# An antibody Fv against Cas2, substitution by substitution

The starting design is an antibody Fv that sits across helices and loops of its target, the CRISPR-associated endoribonuclease Cas2.

Target sequence: MTTGLLFSAKQFCLVSYDVVEDRARLRIMKLLKAHGFRVQKSVFECILSEAQIANLGKRLAKLIDEETDSVRIYRLCGECRGRVEVLGSGEVSEIPLVTVV

Starting design: VH: QVQLVQSGAEVKKPGSSVKVSCKASGYTFSDYAISWVRQAPGQGLEYLGYINLVHDTANYNDKFKGRVTITADKSTSTAYMELSSLRSEDTAVYYCARLKHSETRKATDVWGQGTMVTVSS VL: DVVMTQSPLSLPVTLGQPASISCRSSQSSSSIFADLSLYWFQQRPGQSPRRLIYKGDYRDSGVPDRFSGSGSGTDFTLKISRVEAEDVGVYYCMQRLQGKATFGQGTKLEIK

Co-folded model of the target and the binder:
């Protein structure tokens, strides 16, 4: 059972990008570092509210050329996030399940 | 000087195919995409699709129901648009364009001169 | 099928006066990118099209600042603050979402 509105406001998001231009790719990496953890060269795990996803998405969209570049935002449900498997180094970012309020 | 030069006008019969070429110069062809747009006489613009040369993928307007094929030859820096099963309503000027934009780079577009394709019996 | 509806289809304007062109998408979208999905093009008589506005409100290089784009959701607007003689032509909106692009039917701008 979800514990309330505070925790249902945040989602685990996997953000990946494929961007041709070096300046744009660097700016995207710096933007995503402020919002999550770099788990691969062009892949970040971010724990974001709906408002944060919308704002981040708009900022990312301004940095790409849509005809050659892409950004993918995968919003994973709790069960789906729990099925992520890692081979090699690294860990999966965790969403707090319970917070003392 | 970035330039897109298209092949010449064509007259075709219904049921045939047409292949329009678009030769690019003045930039690294394989780093961009090429879009195709048409305009029937006295009518508005219609988007056909594009080819992404970075990933060698094409995307098409569903309206053409698989009649359009967009390809490219990187060795000649030339994009192609082929439209099959031609109908009289396919009579139009066909444009290629590079619609580059990015906040980190100067946003510009470059259009070919257009290719008139006339479909008549 | 996405339909982009422009209004008005014909727009006579006095030189130096403002002009406004509306574009409405038939597709309601929950995409966070919907507001950035709109582009504006100009076609002067006898010429190839020219992009004016990309991603909702960004002007292409060399486009005068009297042109501005705005809008959100399904409703978008191109404004010309002071129409000049060189602005005569047909204006098209285009929505691009999820790799699909659709033009509006066009708005013919004429000087009265």
């Amino acid at each position: 059972m979800t514990t309330g509105l505070l925790f249902s406001a945040k989602q685990f998001c996997l953000v990946s990008y494929d961007v041709v231009e070096d300046r744009a790719r660097l700016r995207i990496m710096k933007l995503l570092k402020a919002h999550g953890f770099r788990v691969q060269k062009s892949v970040f795990e971010c724990i974001l509210s709906e408002a944060q996803i919308a704002n981040l998405g708009k900022r990312l969209a301004k940095l790409i050329d849509e005809e050659t570049d892409s950004v993918r935002i995968y919003r994973l449900c709790g069960e789906c996030r729990g099925r992520v498997e890692v081979l090699g180094s690294g860990e999966v970012s965790e969403i707090p399940l319970v917070t003392v309020v | 000087q970035v330039q897109l030069v298209q092949s010449g006008a064509e007259v075709k019969k219904p049921g045939s195919s047409v292949k329009v070429s678009c030769k690019a110069s003045g930039y690294t062809f394989s780093d961009y995409a090429i879009s195709w747009v048409r305009q029937a006489p006295g009518q508005g613009l219609e988007y056909l699709g594009y080819i992404n040369l970075v990933h060698d993928t094409a995307n098409y307007n569903d309206k053409f129901k698989g009649r359009v094929t967009i390809t490219a030859d990187k060795s000649t820096s030339t994009a192609y648009m082929e439209l099959s099963s031609l109908r009289s309503e396919d009579t139009a000027v066909y444009y290629c364009a590079r619609l580059k934009h990015s906040e980190t780079r100067k946003a510009t577009d470059v259009w070919g001169q257009g290719t008139m394709v006339t479909v008549s019996s | 099928d996405v339909v982009m509806t422009q209004s008005p289809l014909s727009l006579p304007v006095t030189l130096g006066q403002p002009a406004s062109i509306s574009c409405r998408s038939s597709q309601s979208s929950s995409s966070i990118f919907a507001d950035l999905s709109l582009y504006w093009f100009q076609q002067r008589p006898g010429q190839s099209p020219r992009r004016l506005i990309y991603k909702g409100d960004y002007r292409d290089s060399g486009v005068p600042d009297r042109f501005s784009g705005s809008g959100s959701g399904t409703d978008f607007t191109l404004k010309i603050s002071r129409v000049e003689a060189e602005d005569v032509g047909v204006y098209y909106c285009m929505q691009r979402l999820q790799g699909k692009a659709t033009f509006g039917q066009g708005t013919k701008l004429e000087i009265k």

Numbering runs sequentially along each chain, and binder residues are marked heavy or light. CDR-H3 reaches target Glu21, Ala24, Arg27 and Lys62, while CDR-L1 lies along the target helix bearing Ile53, Lys58 and Ala61. Both chains meet an acidic target loop, where heavy Ser35 and light Arg96 engage its Glu67.

All structures and outcomes here come from computation, not from measurement. Each step is compared with the parent, the best design so far, and only improvements are carried forward.

## 1. Heavy Thr104→Asp

Is predicted binding increased, decreased or unchanged by heavy Thr104→Asp?

Result: Unchanged. In CDR-H3, the threonine hydrogen-bonds to target Glu21 and rests against Ala24 and Arg27. Aspartate gives up these contacts and brings a like charge near Glu21. Elsewhere, hydrogen bonds to target Lys62 disappear, but heavy His101 engages target Ile64 and Asp65, which may compensate.

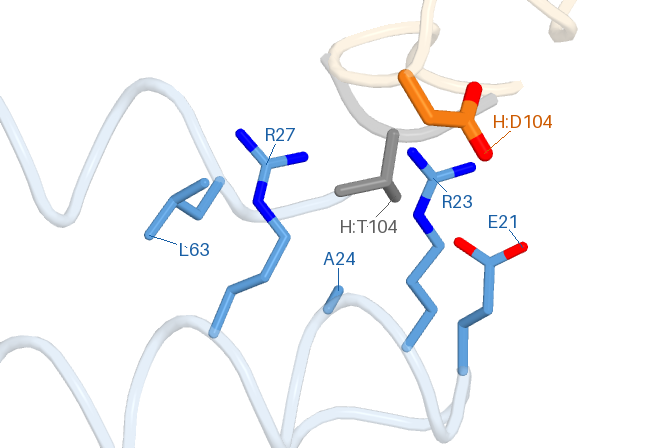
Heavy Thr104→Asp, with the old side chain gray, the new one orange, and target Glu21, Ala24, Arg27 and their neighbours blue. Each close-up shows one of several predicted models, with close polar atoms joined by dashes; only those that persist from model to model count as bonds in the text.

## 2. Light Tyr39→Ser

Is light Tyr39→Ser expected to compromise binding?

Result: No, predicted binding is intact. The CDR-L1 tyrosine hydrogen-bonds to target Glu66, whereas the shorter serine makes no lasting contact. New interactions, including a salt bridge from heavy Lys100 to target Asp65, may cover the loss.

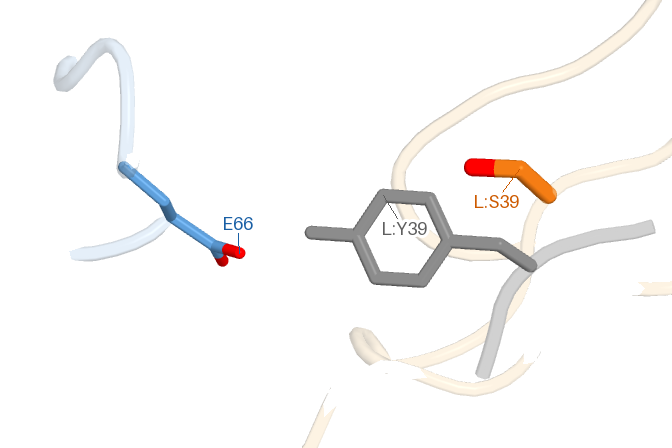
Light Tyr39→Ser beside target Glu66.

## 3. Heavy Asn52→Arg and light Leu36→Phe

Does the variant with heavy Asn52→Arg and light Leu36→Phe lose predicted affinity?

Result: No, modelled affinity is preserved. In CDR-H2, arginine trades the asparagine's hydrogen bond to the target Glu67 backbone for packing against Glu67 and Thr68. In CDR-L1, phenylalanine settles on target Lys58 and Ala61, which leucine only grazes. The substitutions could each be neutral, or could cancel.

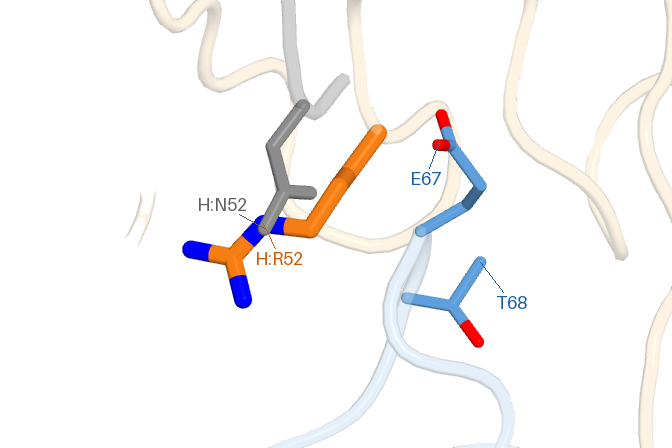
Heavy Asn52→Arg with target Glu67 and Thr68.

## 4. Heavy Tyr50→Glu and heavy His55→Asn

Do heavy Tyr50→Glu and heavy His55→Asn leave predicted binding increased, decreased or unchanged?

Result: Decreased. In the parent's CDR-H2, the tyrosine brushes target Glu67 and the histidine hydrogen-bonds to target Asp18. The variant cannot be placed reliably, so its contacts are unknown. Repulsion between the new glutamate and the acidic loop is plausible, but neither substitution is tested alone.

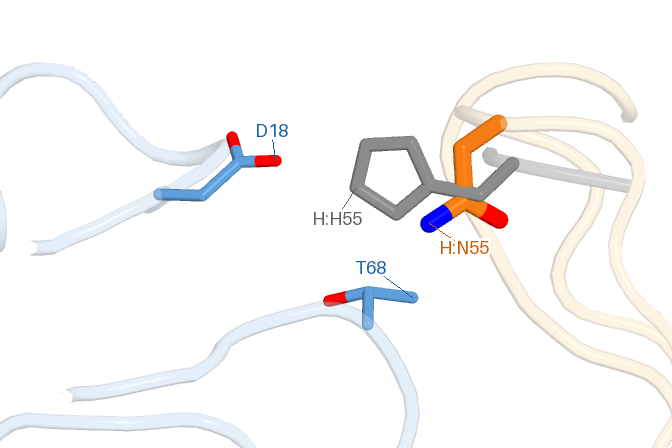
Heavy His55→Asn with target Asp18 and Thr68.

## 5. Heavy Val54→Ile and light Arg96→Val

Do heavy Val54→Ile and light Arg96→Val compromise modelled binding?

Result: Yes, predicted binding is compromised. Heavy Val54 in CDR-H2 lies against target Val20 and Thr68, and light Arg96 in CDR-L3 forms a salt bridge with target Glu67. No dependable bound arrangement emerges for the variant. Removing the charge seems a likelier cause than slightly enlarging a hydrophobic side chain, though the pair cannot settle this.

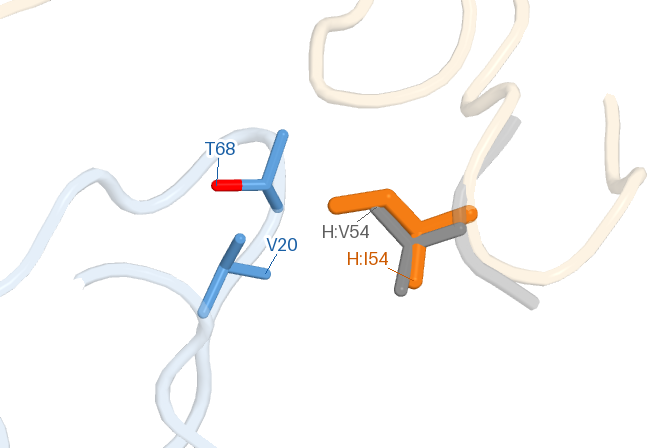
Heavy Val54→Ile beside target Val20 and Thr68.

## 6. Light Lys55→Tyr

Does the light Lys55→Tyr variant lose predicted affinity for the target?

Result: No, computed affinity is preserved. The CDR-L2 lysine hydrogen-bonds to the target backbone at Ala61 and Ile64 and leans on Glu66. Tyrosine keeps the bond to Ala61 and packs against that residue, which apparently suffices.

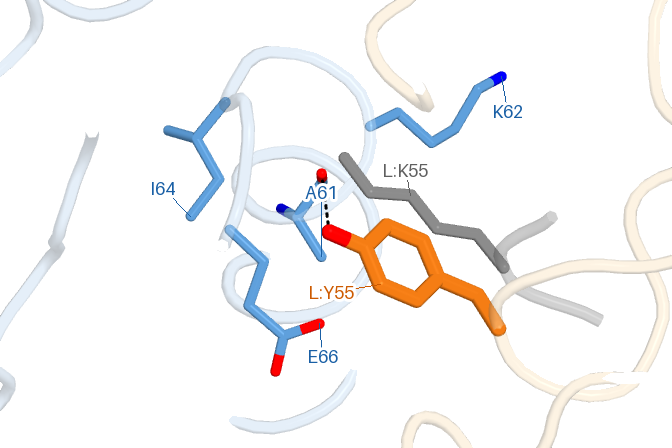
Light Lys55→Tyr among target Ala61, Lys62, Ile64 and Glu66.

## 7. Light Leu36→Tyr

How would you classify predicted binding after light Leu36→Tyr: increased, decreased or unchanged?

Result: Increased. Where leucine hardly reaches target Lys58 and Ala61, tyrosine packs against both, and light Lys55 also closes onto target Ala61. The broad ring probably covers this helix better. Phenylalanine packs similarly in step 3 without a gain, so either the hydroxyl matters or the accompanying substitution there masks a benefit. This variant becomes the parent.

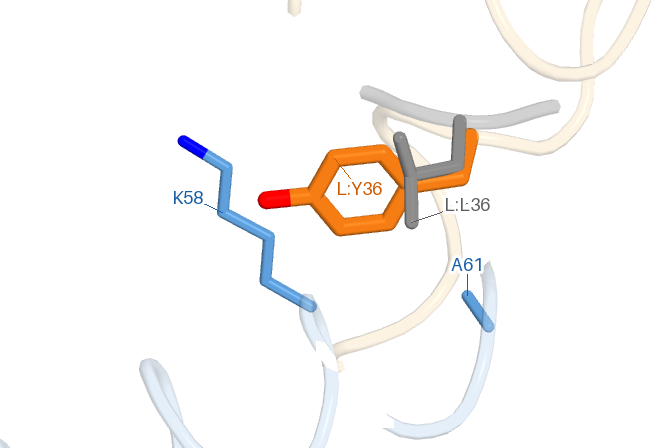
Light Leu36→Tyr beside target Lys58 and Ala61.

## 8. Heavy Tyr32→Asp and light Phe33→Arg

Are heavy Tyr32→Asp and light Phe33→Arg expected to compromise binding?

Result: Yes, predicted binding suffers. Heavy position 32, in CDR-H1, only skims target Thr68 with either side chain. Light Phe33 in CDR-L1 covers target Gly57, while arginine finds no stable contact. Glycine leaves room for a ring against the helix, so lost packing may explain the drop, although the aspartate could contribute.

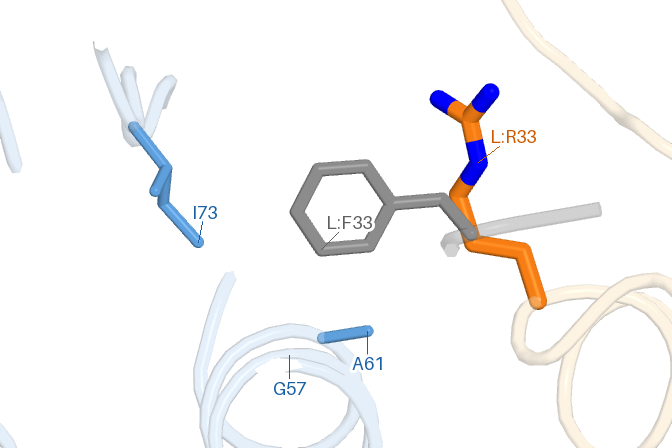
Light Phe33→Arg with target Gly57, Ala61 and Ile73.

## 9. Heavy Ala33→Lys and heavy Lys100→His

Does the variant with heavy Ala33→Lys and heavy Lys100→His lose modelled affinity?

Result: Yes, predicted affinity is lost. In CDR-H1, the new lysine retains alanine's packing on target Glu67 and bonds to the Glu66 backbone. In CDR-H3, histidine turns a glancing contact with target Asp65 into a hydrogen bond. However, heavy Ser35 and heavy Asn52 lose their hydrogen bonds to target Glu67, and heavy Arg105 loses its salt bridge to target Glu21. Extra bulk may disturb the fit around Glu67, but neither substitution is isolated.

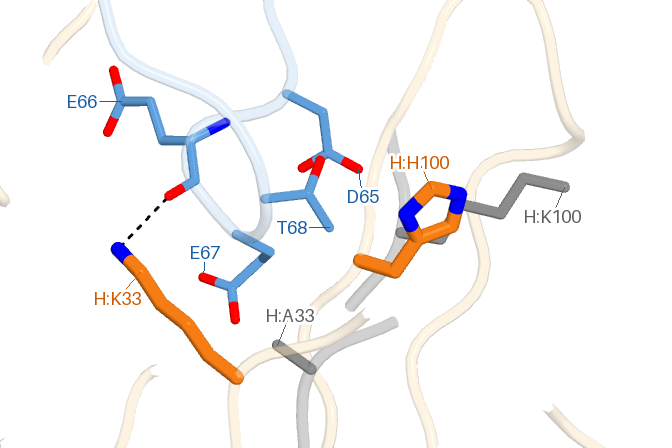
Heavy Ala33→Lys and heavy Lys100→His with target Asp65, Glu66, Glu67 and Thr68.

## 10. Heavy Ser35→His and light Lys55→Trp

Is predicted binding increased, decreased or unchanged with heavy Ser35→His and light Lys55→Trp?

Result: Decreased, by a large margin. In the parent, the CDR-H1 serine hydrogen-bonds to target Glu67, and the lysine bonds to the target backbone and now pairs with the charge of Glu66. The variant's position is too uncertain to assign contacts. Since light position 55 accepts tyrosine in step 6, crowding by histidine is a reasonable suspicion, though tryptophan may also be too large.

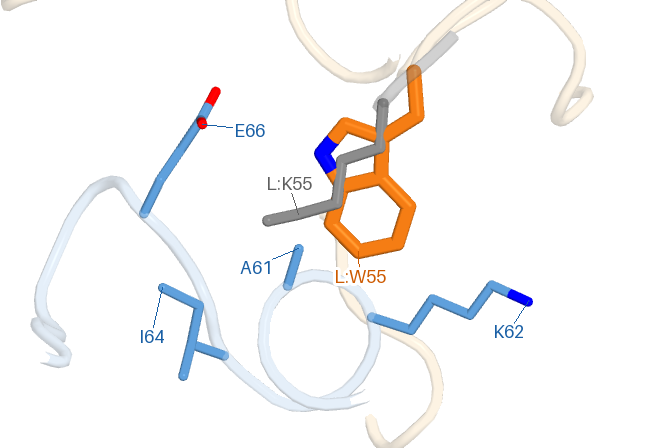
Light Lys55→Trp among target Ala61, Lys62, Ile64 and Glu66.

## 11. Light Ile32→Glu

Does light Ile32→Glu compromise predicted binding?

Result: Yes, modelled binding is compromised. The CDR-L1 isoleucine rests on target Ile53 and Gly57. Glutamate exchanges that packing for a salt bridge with target Arg75. The charge pair probably cannot repay both the lost hydrophobic contact and the cost of shedding water.

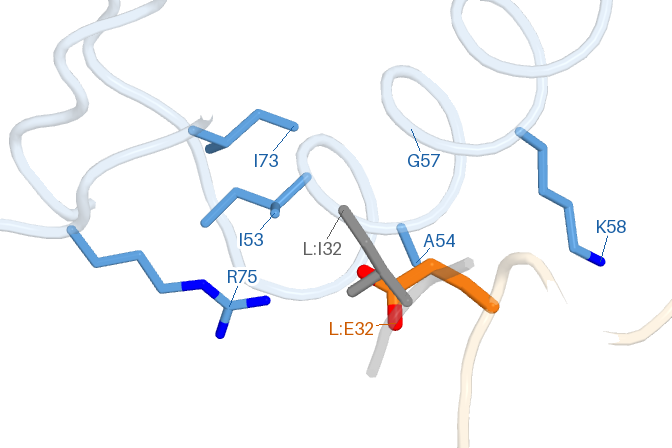
Light Ile32→Glu with target residues including Ile53, Gly57 and Arg75.

## 12. Heavy Arg105→Lys

Does the heavy Arg105→Lys variant lose computed affinity?

Result: No, predicted affinity is preserved. The CDR-H3 arginine forms salt bridges with target Glu21 and Asp65. Lysine keeps the packing and bridge at Glu21 but lets go of Asp65, suggesting that either positive side chain serves in this parent.

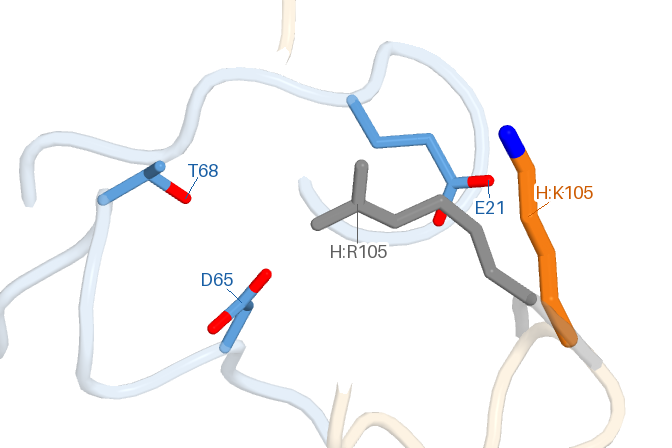
Heavy Arg105→Lys with target Glu21, Asp65 and Thr68.

## 13. Heavy Asp31→Phe

Does heavy Asp31→Phe leave predicted binding increased, decreased or unchanged?

Result: Unchanged. At this CDR-H1 position, both side chains make only marginal contact with target Val20 and Thr68. The ring appears to find no surface to bury.

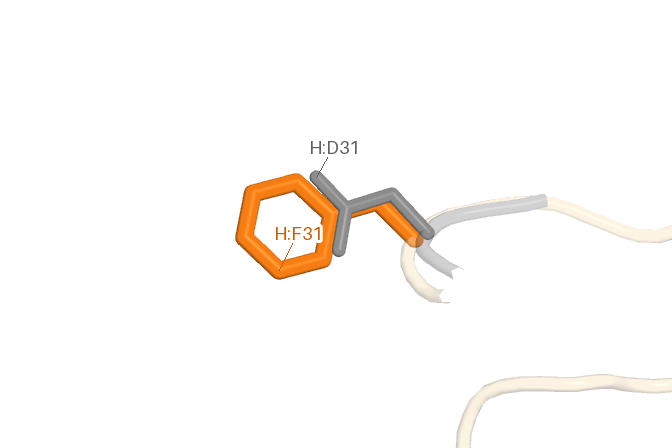
Close-up of heavy Asp31→Phe, with no target residue near enough to draw.

## 14. Heavy Lys100→Ser

Is heavy Lys100→Ser expected to compromise binding?

Result: It isn't; it is predicted to strengthen it. Lysine scarcely meets target Asp65, whereas serine hydrogen-bonds to it. Heavy Ser102 gains packing on target Ile64, and heavy Arg105 gains a hydrogen bond to target Thr68 while losing its bridge to Glu21. A small polar residue may let CDR-H3 fit the loop more closely. Histidine also bonds to target Asp65 in step 9, but is bulkier and comes with another substitution. The serine is carried forward.

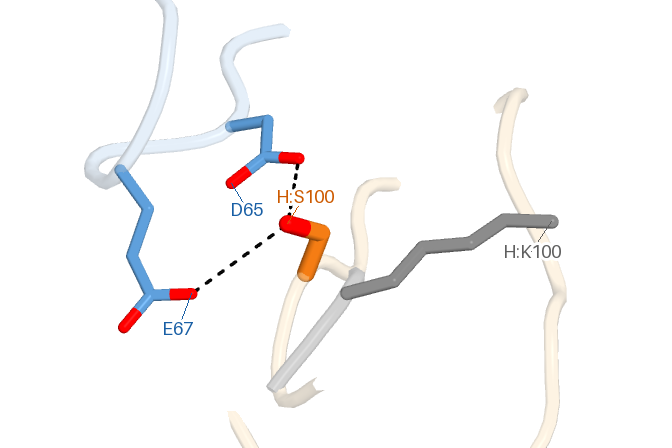
Heavy Lys100→Ser beside target Asp65 and Glu67.

## 15. Heavy Asp31→Arg and heavy Thr104→Phe

Does the variant with heavy Asp31→Arg and heavy Thr104→Phe lose predicted affinity?

Result: No, it gains predicted affinity. Arginine replaces a barely engaged aspartate and forms a salt bridge with target Glu21. Phenylalanine gives up threonine's hydrogen bonds to target Glu21 and Arg23, but extends the packing from Arg23 and Arg27 to include Ala24 and Leu63. Heavy Glu103 also gains a salt bridge with target Arg27. Charge pairing and broader packing may both help, and their shares cannot be separated. Both substitutions enter the parent.

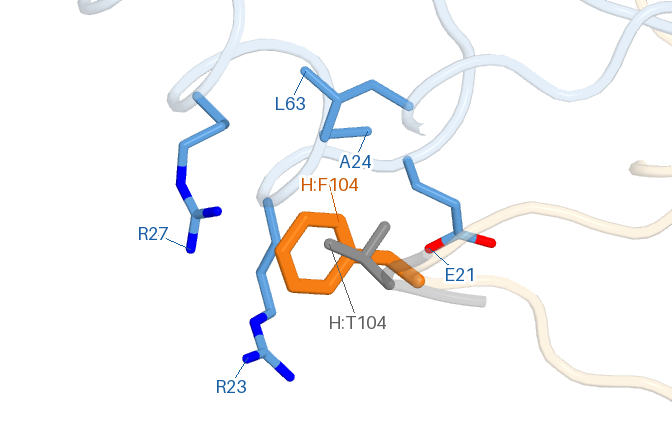
Heavy Thr104→Phe among target Glu21, Arg23, Ala24, Arg27 and Leu63.

## 16. Heavy His55→Tyr and light Tyr36→Asp

Is predicted binding increased, decreased or unchanged by heavy His55→Tyr and light Tyr36→Asp?

Result: Decreased. The new heavy-chain tyrosine preserves histidine's hydrogen bond to target Asp18 and adds packing there. The light-chain aspartate still touches target Ala61 but loses Lys58, and other packing on target Ala61, Lys62 and Glu67 falls away. Step 7 points to the missing light-chain ring as the likelier cause, without proving it.

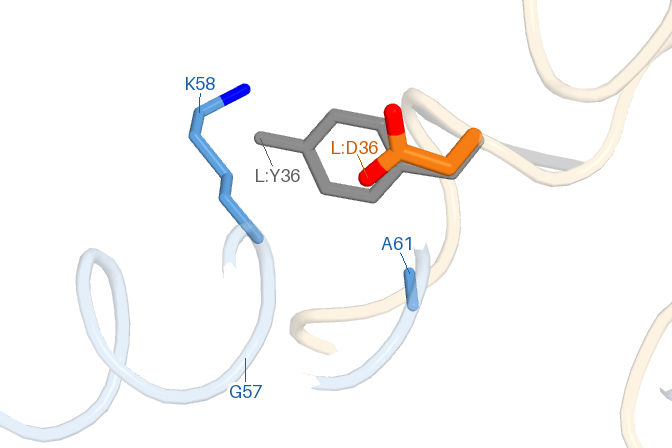
Light Tyr36→Asp with target Gly57, Lys58 and Ala61.

## 17. Heavy His55→Arg

Does heavy His55→Arg compromise modelled binding?

Result: No, predicted binding is intact. Arginine replaces histidine's hydrogen bond to target Asp18 with packing and a salt bridge. The contacts do not explain why this brings no gain, and the parent keeps its histidine.

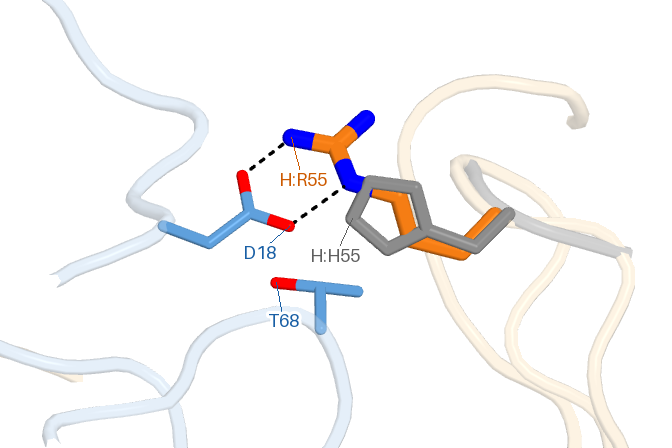
Heavy His55→Arg beside target Asp18 and Thr68.

## The final design and what Cas2 wants

The best design is the step 15 variant, combining light Leu36→Tyr with heavy Asp31→Arg, Lys100→Ser and Thr104→Phe. Its predicted binding is far better than that of the start, and its interface is modelled with moderate confidence.

Final design: VH: QVQLVQSGAEVKKPGSSVKVSCKASGYTFSRYAISWVRQAPGQGLEYLGYINLVHDTANYNDKFKGRVTITADKSTSTAYMELSSLRSEDTAVYYCARLSHSEFRKATDVWGQGTMVTVSS VL: DVVMTQSPLSLPVTLGQPASISCRSSQSSSSIFADYSLYWFQQRPGQSPRRLIYKGDYRDSGVPDRFSGSGSGTDFTLKISRVEAEDVGVYYCMQRLQGKATFGQGTKLEIK

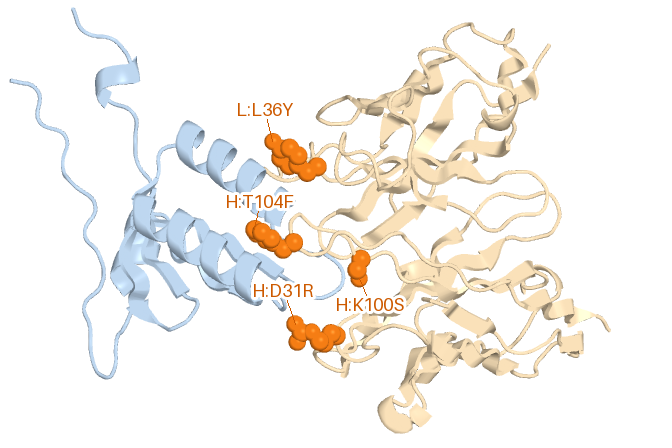
The final complex, with the target pale blue, the binder pale orange and side chains that differ from the start as orange spheres.

At the target's acidic loop, the predictions favor small residues and hydrogen-bond donors supported by positive charge. Heavy Ala33, heavy Ser35, heavy Ser100 and light Arg96 surround target Glu67, while heavy Arg105 spans target Asp65 and Glu21.

On the helices, they favor hydrophobic and aromatic cover: light Ile32 on target Ile53, light Phe33 on target Gly57, and light Tyr36 on target Lys58 and Ala61. Heavy Phe104, against target Arg23, Ala24, Arg27 and Leu63, is favored jointly with heavy Arg31 opposite target Glu21. There is latitude elsewhere, since light position 39 accepts serine, light 55 tyrosine, heavy 55 arginine and heavy 105 lysine in the parents tested.

The predictions discourage replacing CDR-L1 packing residues with charged ones, even where a salt bridge forms. On the less direct evidence of paired substitutions, they also discourage crowding target Glu67, placing an acid beside it, or removing its positive partner.